User: The target is a thioredoxin-like fold domain-containing protein: MKIEILGPGCPNCEKLEEETKKAIEDLELKDIEVTKVDDPAEIAGKGVMNTPALAIDGEVKFSGRGP

The starting design is a 94-residue minibinder: SKKEKEKERKKKFEKLADFLKKNAPDYYDLFRSLFLDVFENDAIKFMSEDEAEELEDMVDKISSDDLSDDEIDDIARRGISLLIKLLIKAALND

The predicted pose of the binder on its target:
């Protein structure tokens, strides 16, 4: 399983990454790769309009809401 | 019933959201966005009884008037992590 944190490295992106890693530990999931995606073209190509977003195995499961 | 439990759990998350908006605004936008996605994806149904107890513990603690900044930060992080767990569980069951 691959989890991608999509965003330009903003404070909310960092918080999402930190708490995603904790959630993985709490669920006792193994062999999980957590990576960051900060390329705007790649983020937009996945249909993400607001960052941060979280994708699981290439599918966006969470996307931020605008201000 | 199952629907009543889900409604009660939603209300508890709403109480946490109100608390975080006032007391931990740096975490509020992320918490709110996750909360909305959990409900739009019907992920609340994947909450275990252990997770429901953790949610109840957080709601009990926010009723206290003497929370430290570290305790408020901990509640915000626990709430966000719980919502992420629900989204992950929902994804695993797709």
């Amino acid at each position: 399983m691959k989890i991608e944190i999509l965003g330009p490295g903003c404070p909310n992106c960092e918080k999402l990454e930190e708490e995603t890693k904790k959630a993985i530990e709490d669920l006792e999931l193994k062999d999980i790769e957590v990576t960051k995606v900060d390329d705007p073209a790649e983020i937009a190509g996945k249909g993400v309009m607001n960052t941060p977003a979280l994708a699981i195995d290439g599918e966006v499961k969470f996307s931020g809401r605008g201000p | 019933s199952k629907k009543e439990k889900e409604k009660e759990r939603k209300k508890k998350f709403e109480k946490l959201a109100d608390f975080l908006k006032k007391n931990a605004p740096d975490y509020y936008d992320l918490f709110r966005s996750l909360f909305l996605d959990v409900f739009e994806n019907d992920a609340i149904k994947f909450m275990s009884e252990d997770e429901a107890e953790e949610l109840e513990d957080m709601v009990d603690k926010i009723s206290s008037d003497d929370l430290s900044d570290d305790e408020i930060d901990d509640i915000a992080r626990r709430g966000i992590s719980l919502l992420i767990k629900l989204l992950i569980k929902a994804a695993l069951n797709d």

How does it sit on the target?

Advisor: Binder helix 2 lays L30, S33, L34 and D37 against target F62, while its D37 and E40 form salt bridges with target R65. Helix 4 follows the target helix from L16 to L27, with binder R77 pairing with target E18 and E19, and binder I84 and I88 supplying hydrophobic contact. All structures and binding effects here are computed estimates that only experiments could confirm.

User: What does R32->Q + S33->Y + K85->L do to the binder?

Advisor: This variant is predicted to bind far worse. Originally, binder S33 hydrogen-bonds to the target's R65 backbone, R32 grazes that residue, and K85 pairs with target D26. The variant cannot be placed reliably, so tyrosine crowding and a lost salt bridge are only possible explanations.

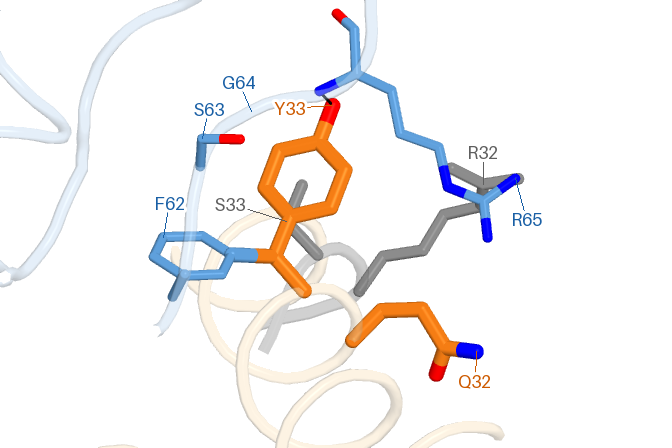
Binder S33->Y and R32->Q near target F62 and R65, with old side chains gray, new ones orange and target residues blue. These views use one predicted model apiece and draw its polar contacts as dashes; the text counts only contacts that most of the models share.

User: What about L30->R + E40->Q?

Advisor: It is inferior to the start by the score. Binder R30 gains a salt bridge with target E19 but leaves K15, and target R65 loses its salt bridges to binder positions 37 and 40. The new charge pair apparently fails to repay those losses.

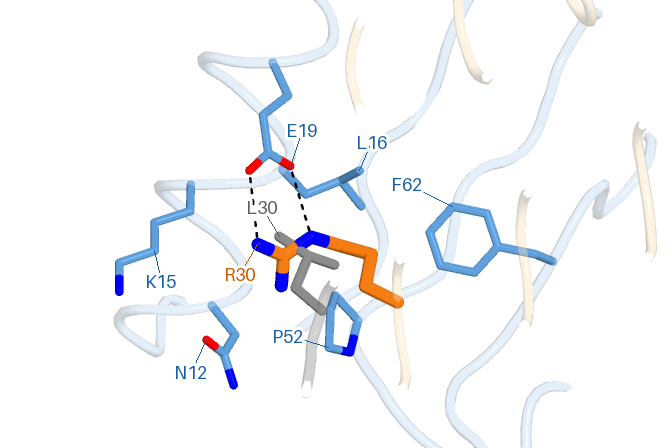
Binder L30->R near target K15, L16, E19 and F62.

User: And L34->A + E40->D?

Advisor: Predicted binding is about the same. Binder A34 still reaches target F62, while the shorter D40 loses the salt bridge to target R65. That bridge seems dispensable here, and the start remains the working design.

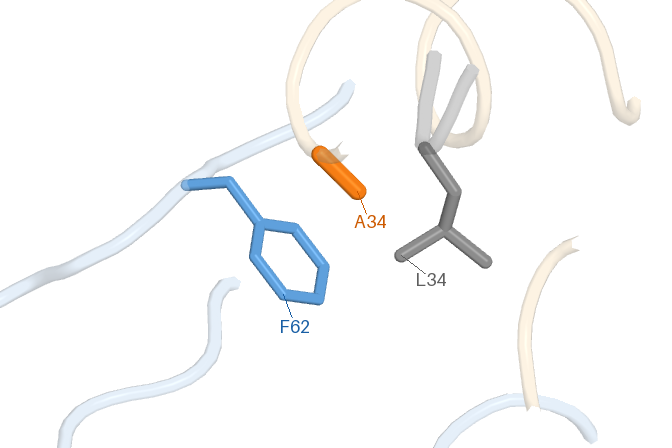
Binder L34->A beside target F62.

User: How does S33->A + L34->K fare?

Advisor: By the model, it is less likely to bind. Binder A33 loses the hydrogen bond to the target's R65 backbone, K34 only skims target F62, and binder L30 leaves that ring too. Removing a hydroxyl and putting charge into a hydrophobic patch could both contribute.

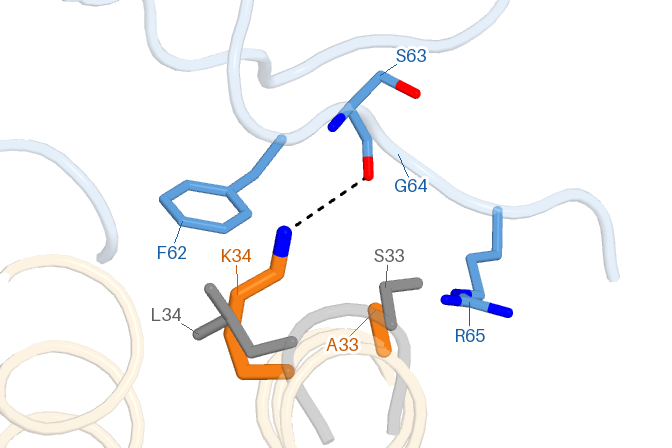
Binder S33->A and L34->K near target F62, S63 and R65.

User: What happens with S33->D + R77->N?

Advisor: The score is essentially unchanged, so neither edit is kept. Binder D33 preserves the backbone hydrogen bond and fits against target F62, G64 and R65. Binder N77 touches target E19 but loses the salt bridges to E18 and E19. The effects may cancel, or both may be small.

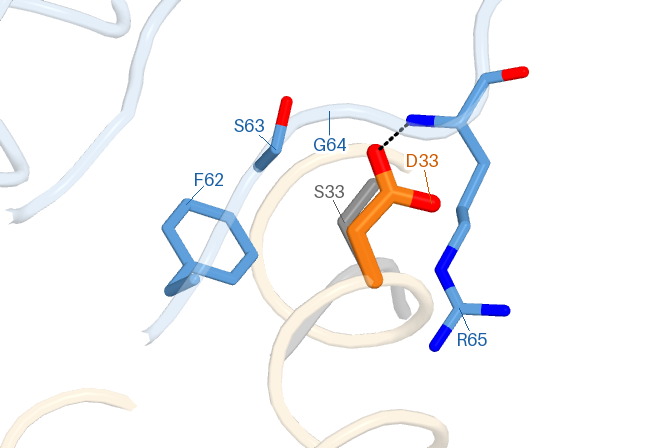
Binder S33->D beside target F62, G64 and R65.

User: And L34->F + I88->T?

Advisor: This pair is far inferior by the score. Binder F34 reaches target L16 as well as F62, and T88 still meets target L27, though binder D37 loses its hydrogen bond to the target's S63 backbone. Polar threonine may suit its hydrophobic surroundings poorly, but the contacts hardly explain so large a drop.

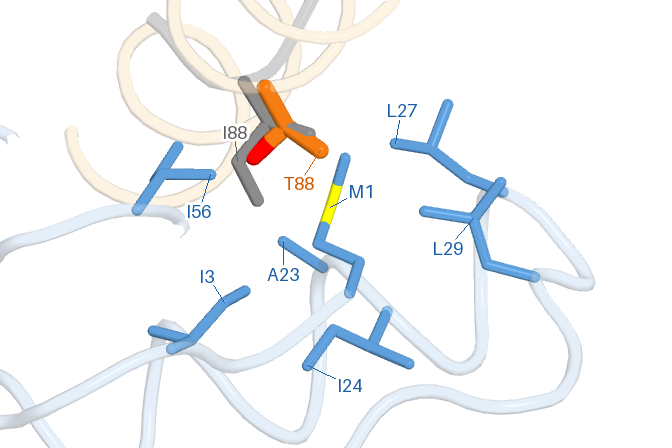
Binder I88->T among target I24, L27, L29 and I56.

User: What does E51->G + K85->E do?

Advisor: It is about as likely to bind, by the model, and is not carried forward. Binder position 51, on helix 3, gives up only a glancing contact with target L27. Binder E85 faces a like charge at target D26 yet still rests against A23 and L27, suggesting the original salt bridge is not essential.

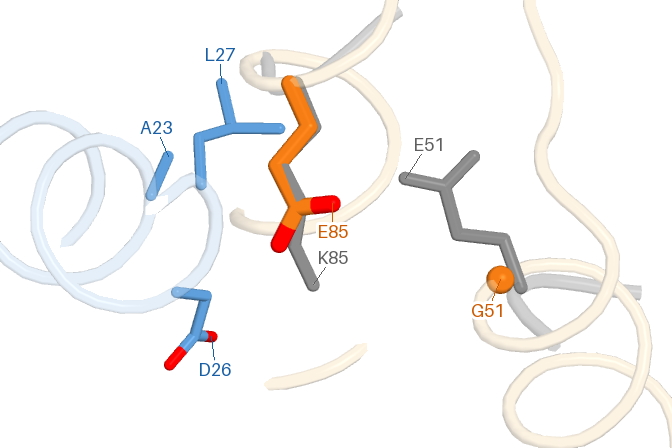
Binder K85->E and E51->G with target A23, D26 and L27.

User: How about Y27->W + L36->I?

Advisor: Predicted binding holds level, and the working design stays. These helix 2 edits preserve both chemistry and partners: aromatic W27 lies against target K15, and aliphatic I36 against target R65. A new backbone hydrogen bond between binder D26 and target K15 brings no evident benefit.

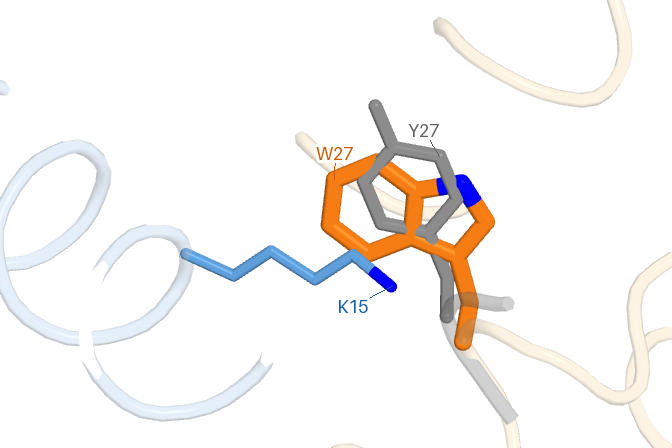
Binder Y27->W beside target K15.

User: And I80->H + I88->W?

Advisor: The variant is far less likely to bind, by the model. Binder H80 still meets target E19, and W88 spreads beyond target L27 to M1, I3, T20, L29 and I56. However, binder I84 loses target T20, and D37 loses its bond to the target's S63 backbone. The bulky ring may disturb how the helices sit, although histidine could share the blame.

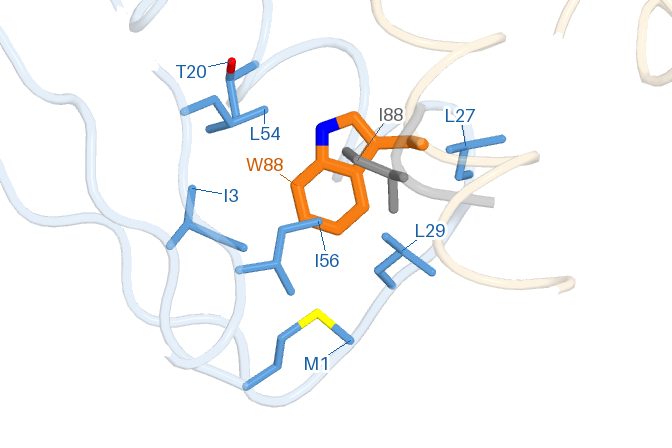
Binder I88->W among target M1, I3, T20, L27, L29 and I56.

User: What comes of I88->T + K89->E + A91->S?

Advisor: It is predicted to bind worse. Binder T88 and E89 still touch target L27, while S91 keeps target I56 but loses K61. Added polarity probably suits this largely hydrophobic patch poorly, though no single edit is isolated.

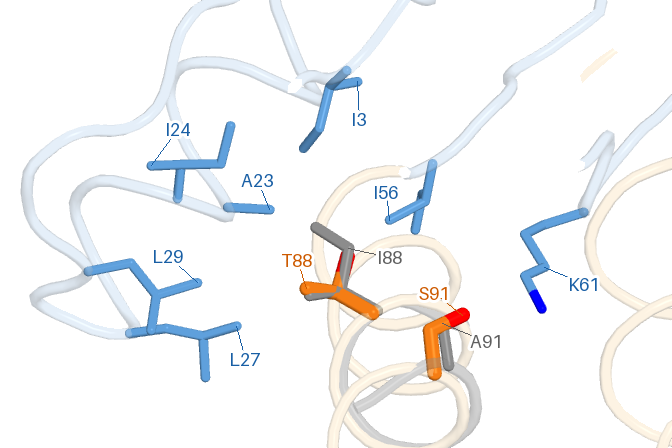
Binder I88->T and A91->S near target L27, I56 and K61.

User: What about L34->Y + D37->L?

Advisor: By the score it is inferior. The binder shifts, with Y34 hydrogen-bonding to the target's G7 backbone and L37 lying against target P52, F62 and S63. The aspartate's polar links disappear, and binder Y27 and L30 leave target K15. The new arrangement seems a poorer seat for helix 2.

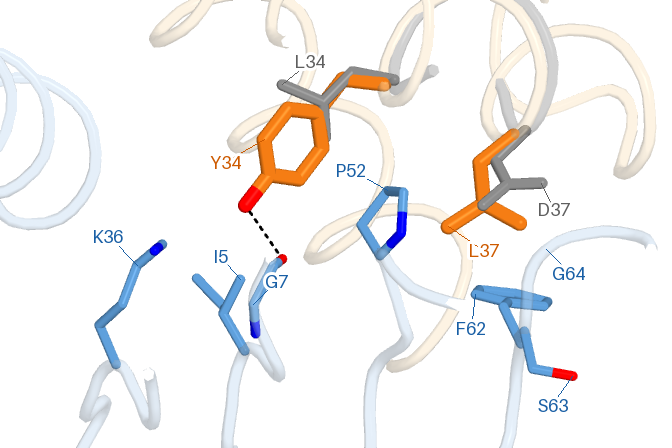
Binder D37->L and L34->Y near target G7, P52 and F62, with the old binder laid onto the new pose.

User: And S33->D + S81->R?

Advisor: This variant is predicted to bind better and becomes the working design. Binder D33 again adds contact with target G64 and R65. On helix 4, S81 only brushes the target, whereas the longer R81 forms a salt bridge with target E19 and lies along K22 and A23, despite the lysine's like charge. Since S33->D gives no gain alongside R77->N, arginine plausibly matters, but it is not tested alone.

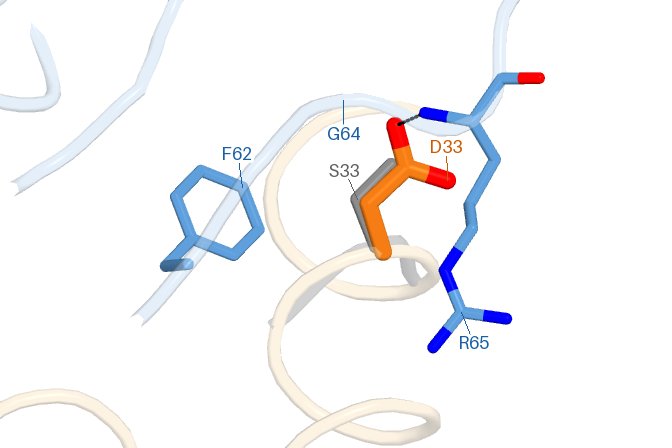
Binder S33->D with target F62, G64 and R65.

User: How does D60->S + I84->V compare?

Advisor: It ties with the working design by the score and is set aside. Binder position 60 has no lasting target contact either way. The smaller V84 keeps target T20 and A23 but loses L16 and E19, so modest trimming there appears tolerated.

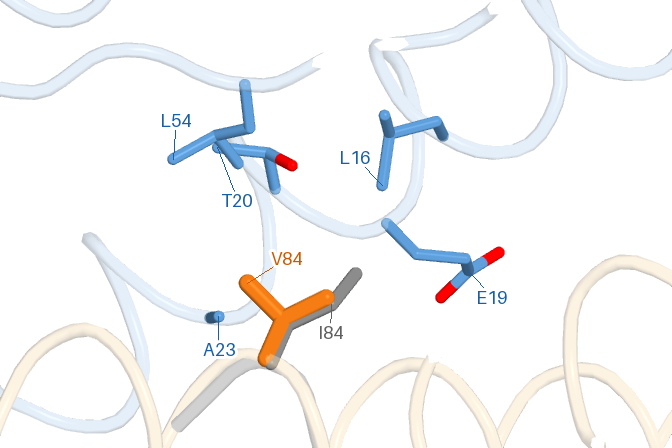
Binder I84->V near target L16, E19, T20 and A23.

User: What about S63->A + R77->K?

Advisor: The prediction hardly moves, so neither is kept. Binder position 63, on helix 3, stays out of the interface. Binder K77 touches target E19 without arginine's salt bridges, but also avoids the like charge of target K22, perhaps an even trade.

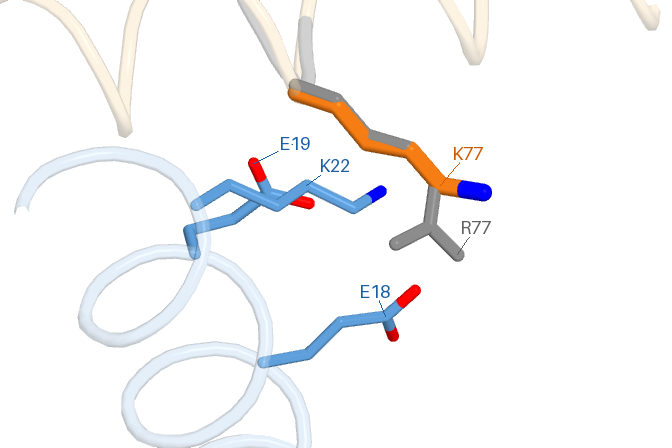
Binder R77->K near target E18, E19 and K22.

User: And K11->R + F19->W?

Advisor: Binding is about equally likely, by the model, and the working design stands. Both positions lie on binder helix 1 and make no steady target contact before or after, which fits the outcome.

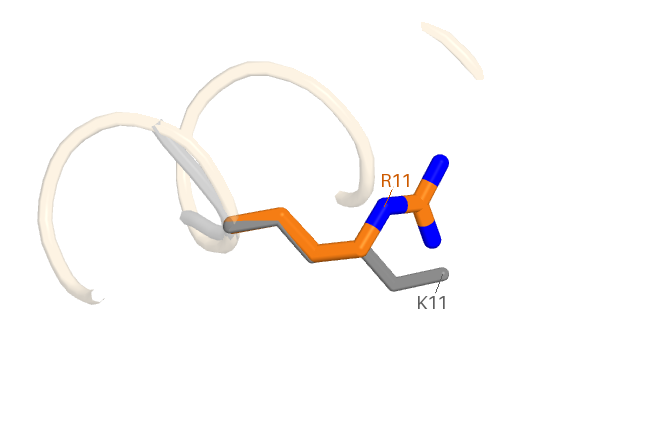
Binder K11->R, with no target residue close enough to be drawn.

User: What does D37->G + E51->Q do?

Advisor: It is superior by the score, and both edits are carried forward. Binder G37 gives up aspartate's links to target S63 and R65, binder D33 loses its backbone hydrogen bond, and Q51 still only grazes target L27. Meanwhile, binder N41 bonds to the backbone of target K61, and binder L87 meets that lysine. Removing the side chain may let helix 2 settle differently, but the contacts do not clearly explain the gain.

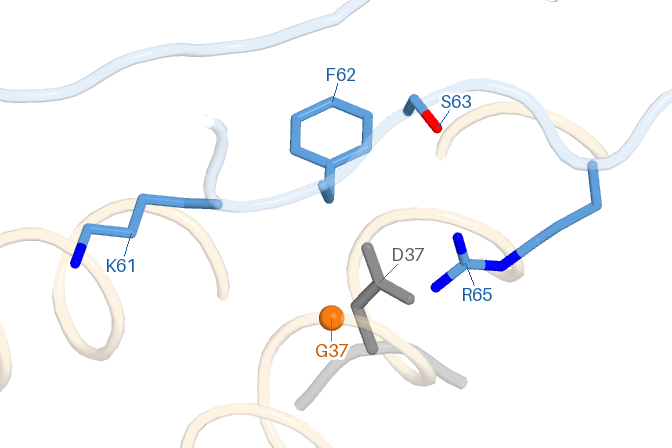
Binder D37->G near target K61, F62, S63 and R65.

User: How about G37->T + D69->K + L87->I?

Advisor: The model makes this variant more likely to bind, and it becomes the working design. Binder T37 rests against target F62 and hydrogen-bonds to R65, while binder D33 regains its backbone bond. Binder K69 stays out of contact, I87 eases away from target K61, N41 loses its hydrogen bond, and R77 loses its salt bridges. Threonine's methyl and hydroxyl plausibly suit a site between a ring and an arginine, though the edits are not separated.

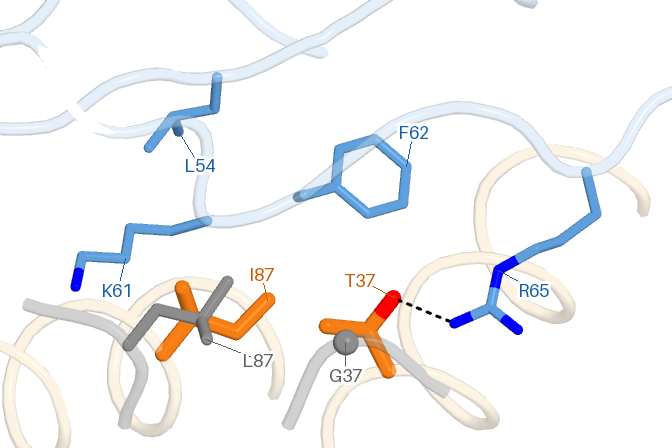
Binder G37->T and L87->I near target K61, F62 and R65.

User: And D26->K + K89->E?

Advisor: No real change in binding is predicted, so these edits are dropped. Binder position 26 only skims target N12 and K15 with either charge. Binder E89 touches target L27 as lysine does, probably through the carbon stretch both share.

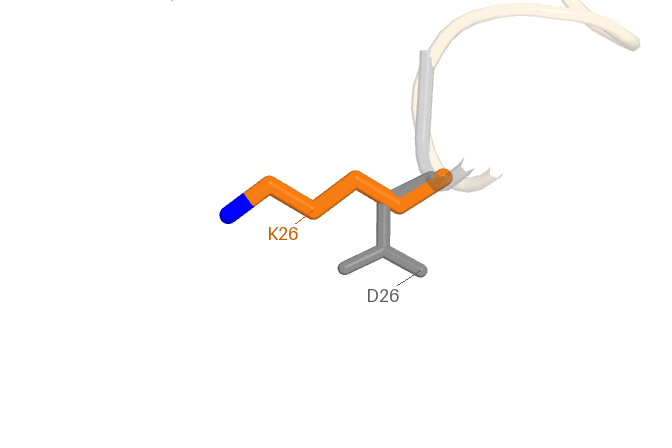
Binder D26->K, with no target residue near enough to be drawn.

User: Which design comes out best overall?

Advisor: The best is the working design with S33->D + D37->T + E51->Q + D69->K + S81->R + L87->I: SKKEKEKERKKKFEKLADFLKKNAPDYYDLFRDLFLTVFENDAIKFMSEDQAEELEDMVDKISSDDLSKDEIDDIARRGIRLLIKLIIKAALND

It is predicted to bind far better than the start, with a confidently modelled interface.

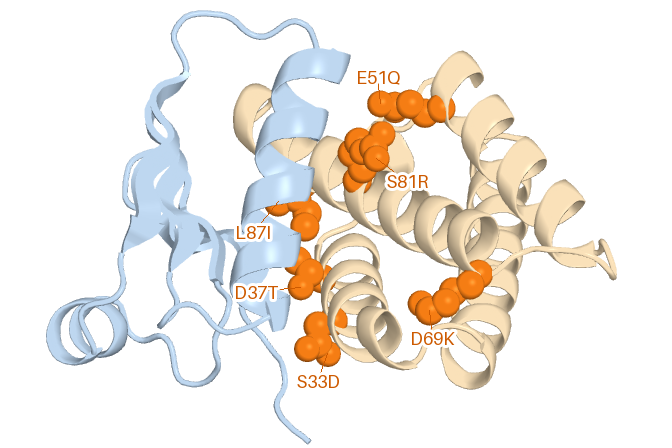
The whole final complex, with the target pale blue, the binder pale orange and side chains that differ from the start as orange spheres.

User: What does this target want from a binder?

Advisor: The predictions favor one helix covering target F62 and the loop around R65. On the binder, that means nonpolar L30 and L34 against the ring, with alanine tolerated at 34, a compact hydrogen-bonding residue such as aspartate at 33, and threonine at 37 touching both target residues.

Along the target helix, they favor aliphatic binder residues at 80, 84 and 88, arginine at 81 reaching target E19, and nonpolar A91 and L92 against target I56, M1 and L29. The salt bridges from binder positions 40, 77 and 85 appear negotiable.

They disfavor variants that put positive charge at binder 30 or 34, aromatic bulk at 33, 34 or 88, or polar residues at 88 and 91. Those warnings come from combined edits, so each is an inference about the individual position.